A tryptophan sits in a loop at the edge of this binding site, offering a broad aromatic face to any partner. It belongs to a PH domain-containing protein from Actinomycetes, and the sequence used here may be just one domain of it. The binder is a nanobody. Every structure and outcome below comes from computational prediction, so real binding may differ.

The target: MSNTDPTSYDDGAIRCDGEGVSIRCYYPWGAKRIAYASIRGVETLSLTGANKVRRWRIWGSGDFVHWWNLDTRRPSKTAALVLDVGGRVRPTITPDDPPAVARILTDRIG

The starting nanobody: QVQLVESGGGLVQVGGSLRLSCVVSGSSFSHGEVGWYRQAPGKRREMVADILFFGSTYYAGSVKGRFTISRDNAKKTSYLQMNNVKPEDTGVYYCRLDGEYLYWGQGTQVTVSS

Predicted complex (target, then binder):
Amino acid sequence: MSNTDPTSYDDGAIRCDGEGVSIRCYYPWGAKRIAYASIRGVETLSLTGANKVRRWRIWGSGDFVHWWNLDTRRPSKTAALVLDVGGRVRPTITPDDPPAVARILTDRIG
Amino acid sequence: QVQLVESGGGLVQVGGSLRLSCVVSGSSFSHGEVGWYRQAPGKRREMVADILFFGSTYYAGSVKGRFTISRDNAKKTSYLQMNNVKPEDTGVYYCRLDGEYLYWGQGTQVTVSS
Repeated sequence: MSNTDPTSYDDGAIRCDGEGVSIRCYYPWGAKRIAYASIRGVETLSLTGANKVRRWRIWGSGDFVHWWNLDTRRPSKTAALVLDVGGRVRPTITPDDPPAVARILTDRIG
Repeated sequence: QVQLVESGGGLVQVGGSLRLSCVVSGSSFSHGEVGWYRQAPGKRREMVADILFFGSTYYAGSVKGRFTISRDNAKKTSYLQMNNVKPEDTGVYYCRLDGEYLYWGQGTQVTVSS
């Protein structure tokens, strides 16, 4: 079914609508689309203090648990969201407005 | 349209072996993380084994050493080899493809008899 529901958040890289989350530049070949029903949880990860070096993960994974979409502005960002989608690999994103996206996800997960 | 079809389930005696298959159609299988999950009656669905597109494997503690996950990208198929099965392995086994989208199969029943 086409994704025609109203968009509630879109910063050009992360888009949340009525059905789910789209993560642009997640794979070398394209985006990842995750239905809200597939998200088991969301964790906010501070990118300050001890975690400051994670800002420099522009894309991919070093531990094959956290998989970061491409975000060339990530070094200037202070928070990430880690999505539990039921597998080992957890999509990890740095929206321009992490609290807004976290609220949307938390409301949809329940 | 992507479909995941599990097969190979059935009745197996304690200590025996069974091989499950998950065939994927209509998707870029080789780029996805493939997992096998199971659900016993009255319990939540739990992860059993997982294999990343580059071949790294991970297992639940309860099956480590007894089960082996593998994939054949040319056939778009994942396998779960179940050895030395125990009664607690009884349940419906599901495969999951985590790629551009997340997909689940319909499940195949495994029943371990004493």

Numbering is sequential along each chain, with no antibody scheme applied. That tryptophan is the target's W29, and the nanobody's H31, in CDR1, rests against it. CDR2 reaches the target's F64, R88 and V89, while CDR3 runs along Y27 and the K32 to I34 strand and also touches V85. Each step alters the current lead, meaning the best design so far, which to begin with is the starting nanobody.

The first step is G99D/L102D, and predicted binding worsens sharply. In CDR3, G99 hydrogen bonds through its backbone to the target's Y27 and K32, while L102 lies against the target's I34 and V85. With aspartates in both places, no reliable binding pose emerges. Crowding at the glycine or charge against a greasy patch could each be responsible.

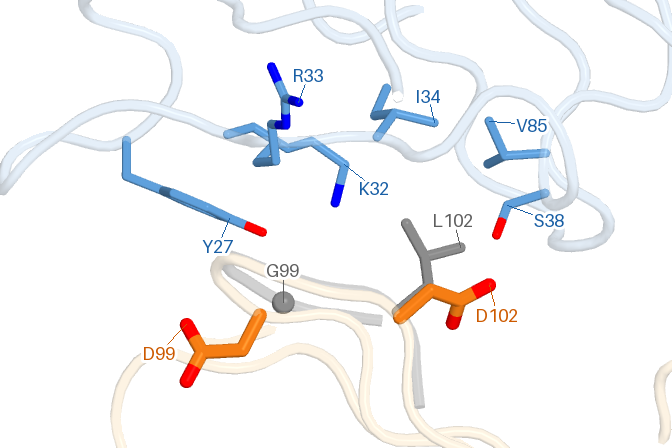
G99D/L102D near target Y27, K32, I34 and V85, with old side chains in gray, new ones in orange and target residues in blue. Dashes in these pictures mark polar contacts in a single prediction; a bond that most other predictions lack is treated as absent in the text.

The E33R/R96G variant is predicted to bind far less tightly than the current lead. The binder's E33, in CDR1, hydrogen bonds to the backbone of target R88 and touches V89, and R96, in CDR3, hydrogen bonds to the backbone of target V85. The variant cannot be placed with confidence. It brings a positive charge toward R88 and removes a hydrogen bond donor, and either might be costly.

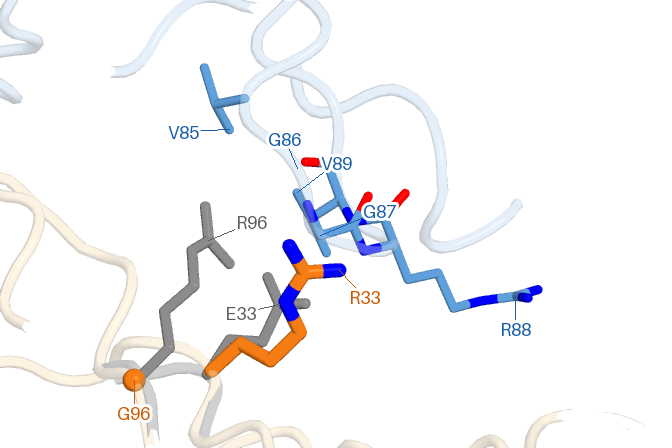
E33R/R96G laid onto the earlier design's pose, beside the target's V85 to V89 loop.

After G99L/Y101G, the binder is expected to show a large loss in affinity. This CDR3 pair adds bulk where G99 approaches the target's Y27 and K32, and strips away the Y101 ring that leans on target R33. Again the pose is uncertain. Both attempts to replace G99 carry a second substitution, so the case for glycine is only suggestive.

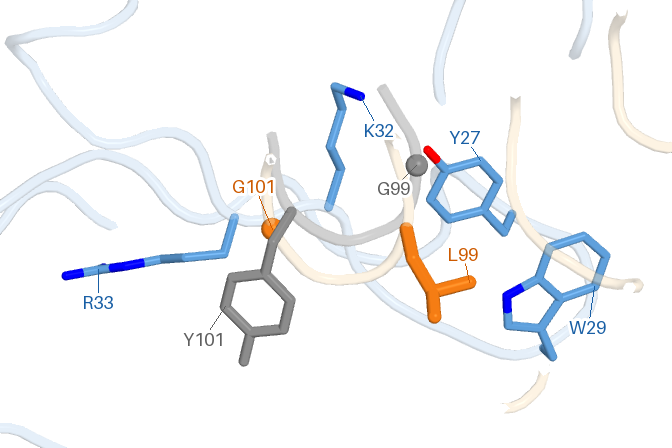
G99L/Y101G near target Y27, W29, K32 and R33.

Judged against the current lead, G32Y/S56L confers much improved predicted binding. Neither original residue has a lasting contact with the target. The new L56, in CDR2, settles against target F64, a natural partner for leucine, while Y32, in CDR1, still makes no consistent contact.

The surroundings shift too. The binder's L52 reaches target F64, F53 meets W29, and D50 forms a salt bridge with R88. Meanwhile the binder's E33 gives up its hydrogen bond to the R88 backbone, and E100 loses its contact with Y27 and its hydrogen bond to W29. Fuller hydrophobic packing is a plausible explanation, but neither substitution is tested alone. Both carry forward in the new lead.

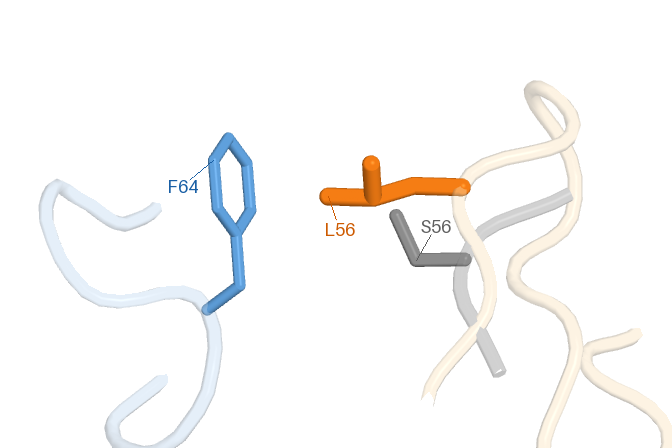
S56L beside target F64.

Next comes L102D on its own, which is predicted to underperform the current lead by a wide margin. The aspartate trades leucine's contact with target V85 for a hydrogen bond to target S38. Elsewhere, the binder's D50 swaps its R88 salt bridge for a backbone hydrogen bond, and L52 leaves F64. The new polar contacts apparently cannot repay the lost packing and charge pairing.

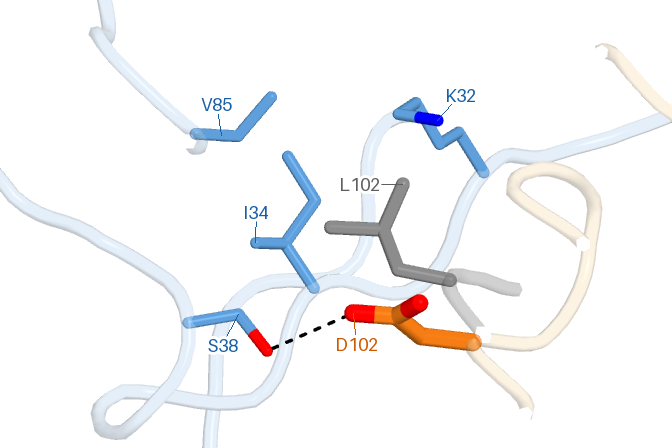
L102D among target K32, I34, S38 and V85.

With F53I/Y101H, modelled binding falls steeply. In CDR2, F53 spans the target's W29 and W67, whereas isoleucine reaches only W29. Histidine keeps the contact that Y101 makes with target R33. The binder's L52 and F54 also lose hold of target F64 and W67, respectively. A loosened aromatic cluster is a likely cause, though the histidine may contribute.

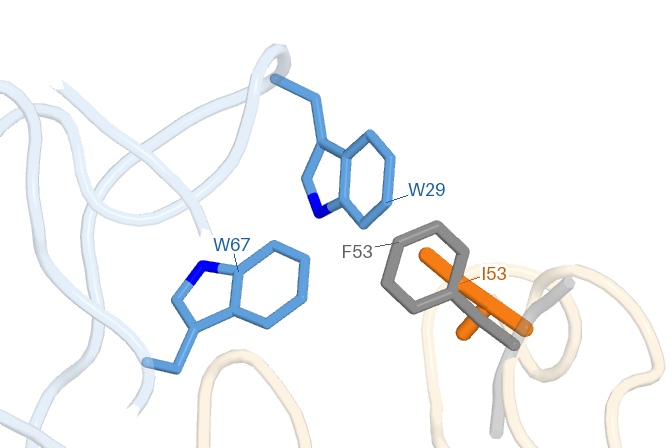
F53I with target W29 and W67.

Taken alone, L52I is predicted to bind less tightly than the current lead. Isoleucine keeps this CDR2 position's contact with target F64 and adds V89, but the binder's E33 loses V89 and the D50 salt bridge to target R88 disappears. Branching closer to the backbone may be enough to displace the neighbors, even with size and greasiness unchanged.

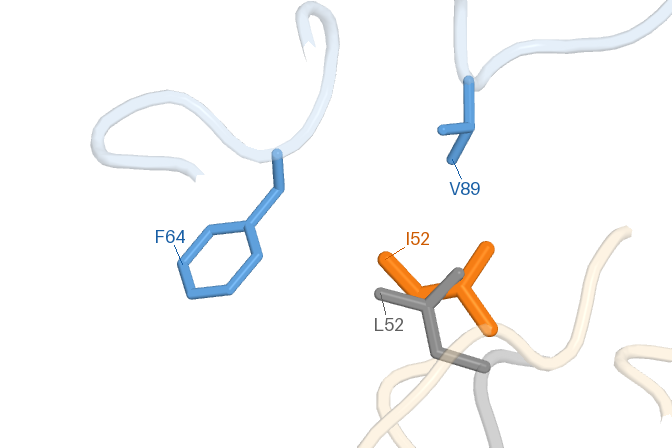
L52I with target F64 and V89.

After L102Y, the binder is predicted to suffer a large drop in affinity. Where leucine touches target V85, tyrosine touches K32 and I34 as well. Yet the binder's E33 comes off V89, L52 comes off F64, and D50 loses its salt bridge with R88. The larger ring seems to win local contact by shifting the rest of the interface.

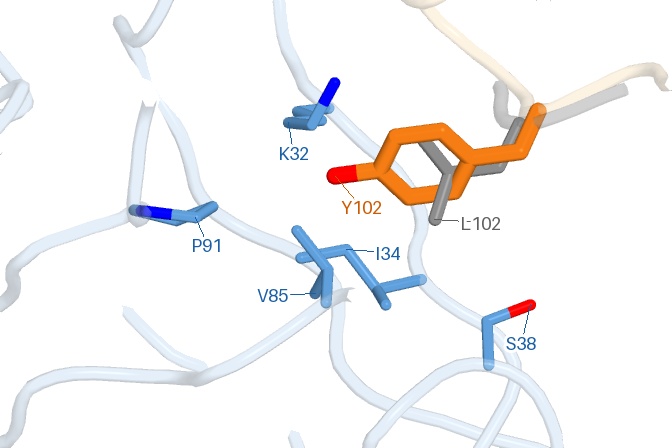
L102Y among target K32, I34, S38, V85 and P91.

Relative to the current lead, R96M confers greatly diminished binding in the prediction. Methionine is long and flexible like arginine, but its side chain cannot donate the hydrogen bond to the backbone of target V85, and it finds no stable contact instead. The framework's Y37 gains a hydrogen bond to the target's R88 backbone, which appears to be poor compensation.

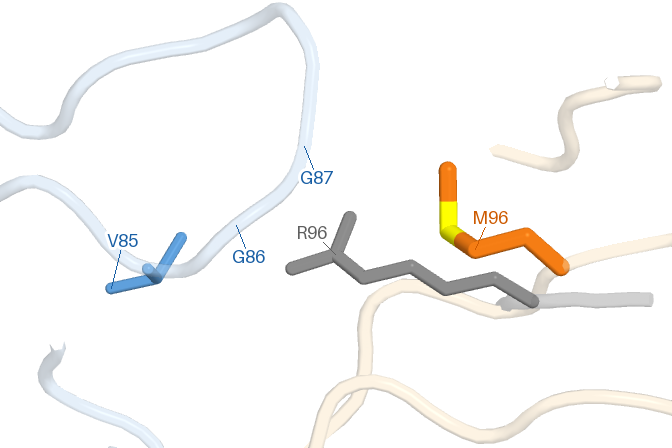
R96M beside target V85, G86 and G87.

The binder carrying E33L is predicted to outperform the current lead. Glutamate and leucine both rest against target V89, and no other contact changes. The glutamate has already lost its hydrogen bond to the target's R88 backbone, so the benefit probably comes from putting a hydrocarbon against valine in place of a charged group. E33L joins G32Y/S56L in the lead.

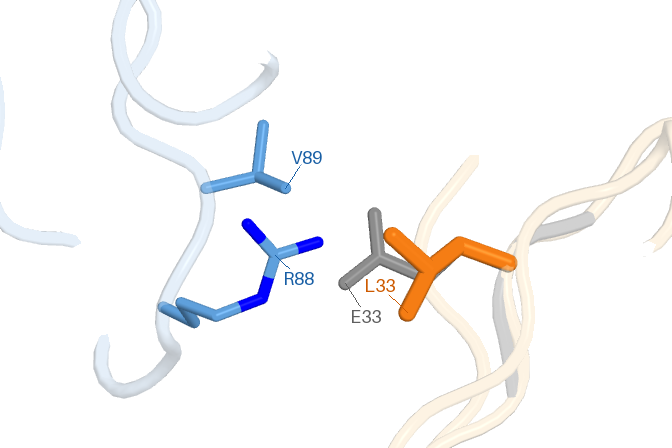
E33L beside target R88 and V89.

L102Y returns on this updated background, and predicted binding worsens. Tyrosine again extends from target V85 to K32 and I34, and now the binder's Y32 engages target Y27 and W29. However, F53 leaves W29, while the framework's M47 and the D50 salt bridge both let go of target R88. As before, the added contacts seem to cost more than they bring.

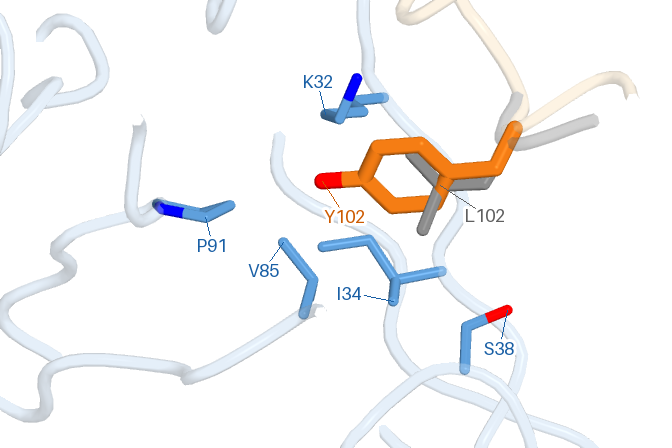
L102Y in the E33L background, among target K32, I34, S38, V85 and P91.

The Y58D/D98E variant is expected to bind much more weakly than the current lead. In CDR2, Y58 lies against the target's F64 and R88, and in CDR3, D98 forms a salt bridge with target K32. No trustworthy pose is found for the variant. Replacing a ring with an acid near target D63 could hurt, as could lengthening the salt bridge partner.

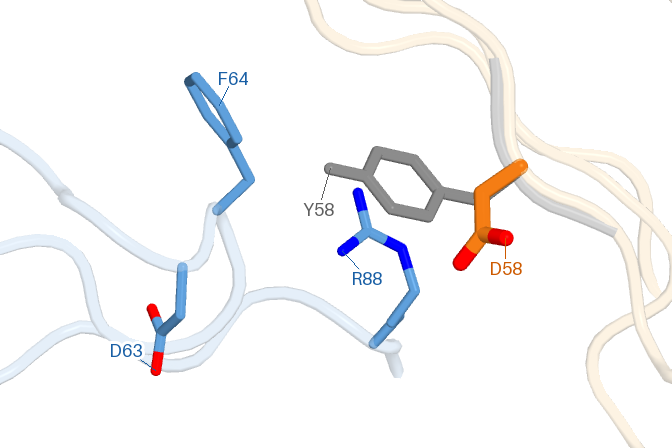
Y58D laid onto the earlier design's pose, near target D63, F64 and R88.

After F54P, a large loss in affinity is expected. F54, in CDR2, nestles against the target's F64 and W67, while proline holds no steady contact. The binder's F53 also leaves target W29, and its M47 contact and D50 salt bridge with R88 go, although E100 regains a hydrogen bond to W29. Proline removes an aromatic surface and restricts the backbone, so it may reshape the whole loop.

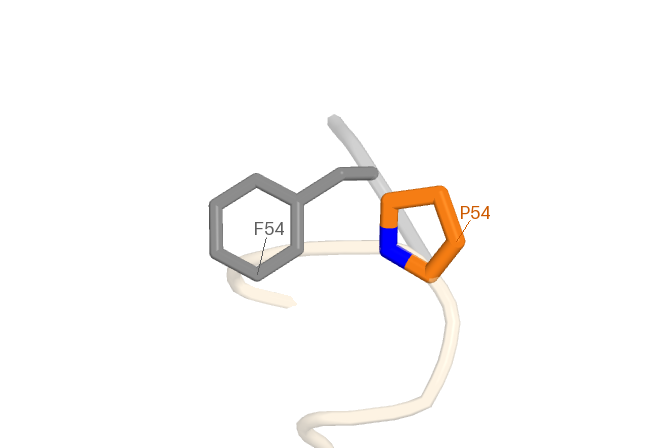
F54P with the old binder laid onto the new pose, where no target residue is near enough to draw.

Set against the current lead, D50F confers far weaker predicted binding. The CDR2 aspartate pairs with target R88, and with phenylalanine in its place the complex has no dependable pose. Aromatic rings can stack on arginine, but this spot seems to call for a small, negatively charged partner.

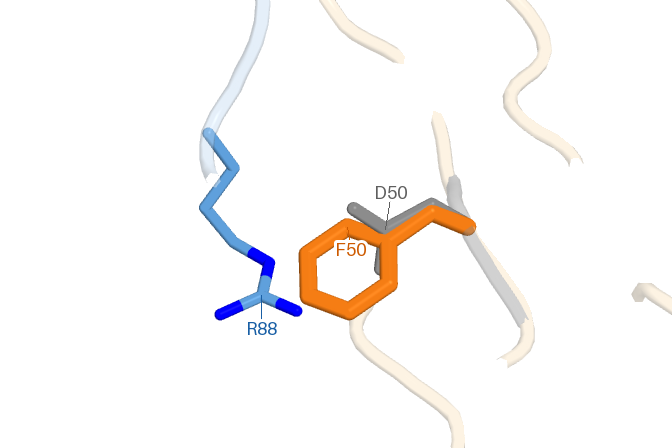
D50F laid onto the earlier design's pose, beside target R88.

Here the binder carries Y58F/R96K, which falls far short of the current lead in modelled binding. Both substitutions preserve their local contacts: F58 with target F64 and R88, and K96 with the backbone of target V85. But the binder's M47 leaves R88, D50 trades its salt bridge for a backbone hydrogen bond, and Y37 engages target G86 and G87. That rearrangement may explain the drop, though either substitution could trigger it.

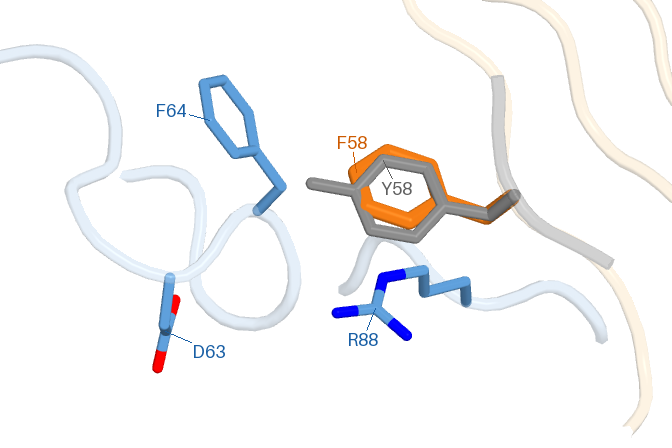
Y58F near target D63, F64 and R88.

For Y101S/L102I, predicted binding declines sharply. Serine replaces the tyrosine's packing against target R33 with a hydrogen bond to that residue's backbone, and isoleucine still touches target V85. Farther off, the binder's F53 loses W29, and both the M47 contact and the D50 salt bridge with R88 vanish. The pair may change how CDR3 seats the whole nanobody.

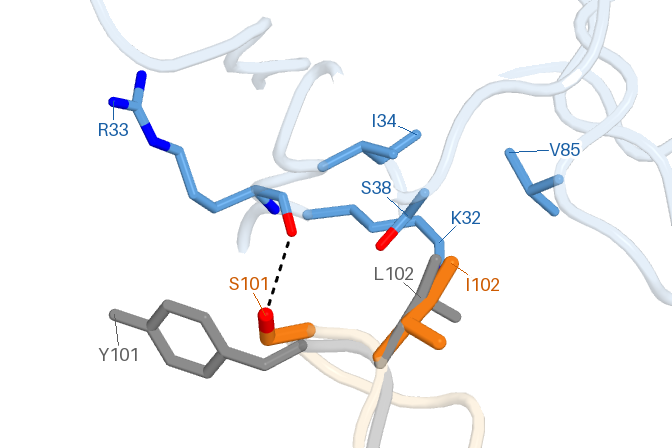
Y101S/L102I near target K32, R33, I34, S38 and V85.

The F53K/Y58Q variant is computed to bind far less tightly than the current lead. It removes the CDR2 rings that face the target's W29 and W67 on one side and F64 and R88 on the other, and no convincing pose remains. Flexible polar side chains are presumably poor cover for these surfaces, though their separate effects are unknown.

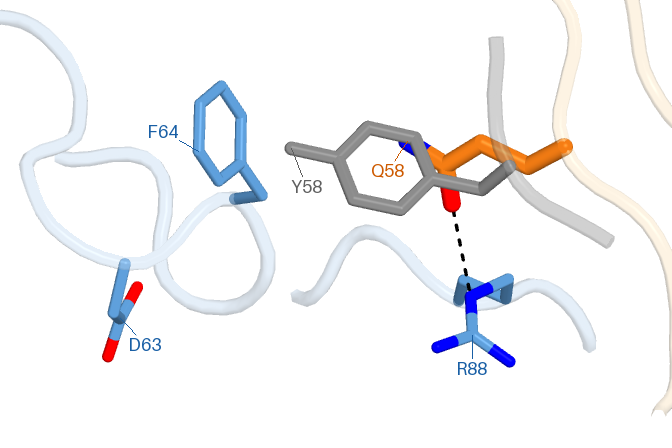
Y58Q near target D63, F64 and R88.

After E100D, the binder is expected to lose affinity. This CDR3 position keeps its backbone-to-backbone hydrogen bond with target R33, so its own contact does not explain the result. The cost may lie elsewhere: the binder's F54 leaves target W67, M47 leaves R88, and D50 exchanges its R88 salt bridge for a backbone hydrogen bond.

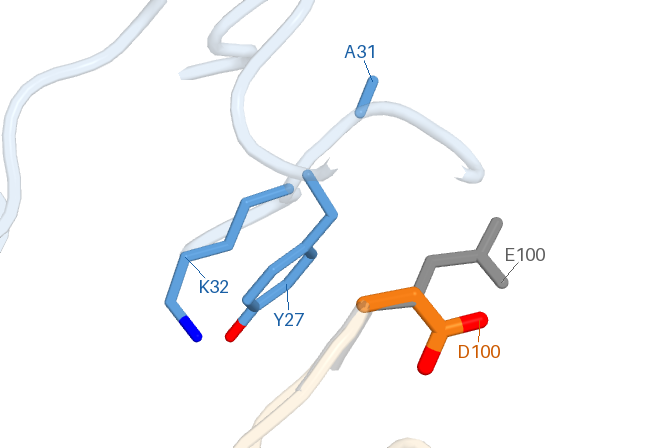
E100D near target Y27, A31 and K32.

Compared with the current lead, H31Y confers diminished predicted binding. Histidine and tyrosine both rest on target W29 from CDR1, and nothing else changes at the interface. The contacts offer no reason for the difference.

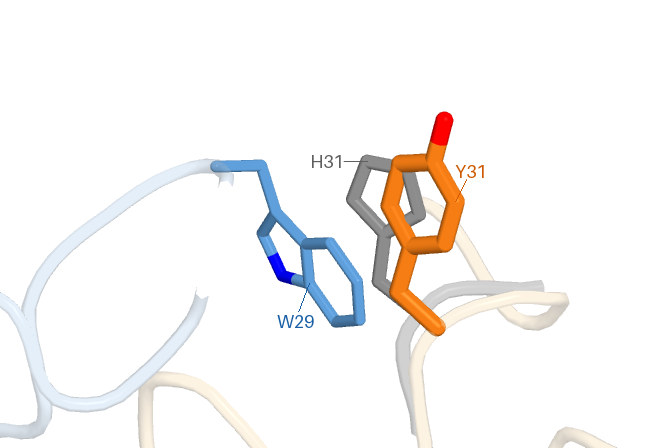
H31Y beside target W29.

The best design overall is therefore G32Y/E33L/S56L. It is predicted to bind far better than the starting nanobody, and its interface is modelled with confidence, although the framework's R44 lies close to the like-charged target R40.

Its sequence: QVQLVESGGGLVQVGGSLRLSCVVSGSSFSHYLVGWYRQAPGKRREMVADILFFGLTYYAGSVKGRFTISRDNAKKTSYLQMNNVKPEDTGVYYCRLDGEYLYWGQGTQVTVSS

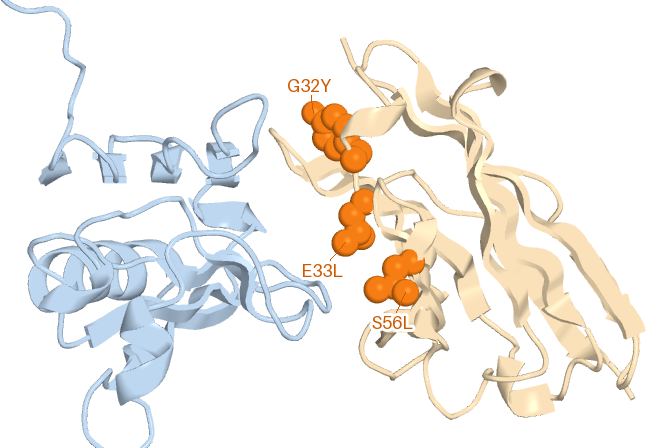
The whole final complex, with the target in pale blue, the binder in pale orange and the side chains that differ from the start as orange spheres.

For this target, the predictions favor a hydrophobic CDR2 face over W29, F64 and W67, built from the binder's F53, F54 and Y58 rings and leucines at 52 and 56. They also favor the binder's histidine at 31 against W29 and leucine at 33 against V89. Target R88 is best served by an aspartate at binder position 50, flanked by M47 and Y58, and many of the variants predicted to be weaker lose that salt bridge.

In CDR3, the predictions favor arginine at 96 to hydrogen bond with the target's V85 backbone, glutamate over aspartate at 100, and leucine at 102 against V85. D98 pairing with target K32, glycine at 99 and Y101 against target R33 also look worth keeping, though they are only ever changed alongside another residue. The things to avoid are charge or extra bulk at 102, proline at 54, and the assumption that a conservative substitution is harmless. A side chain that gains contacts locally can still weaken predicted binding if the rest of the interface slips.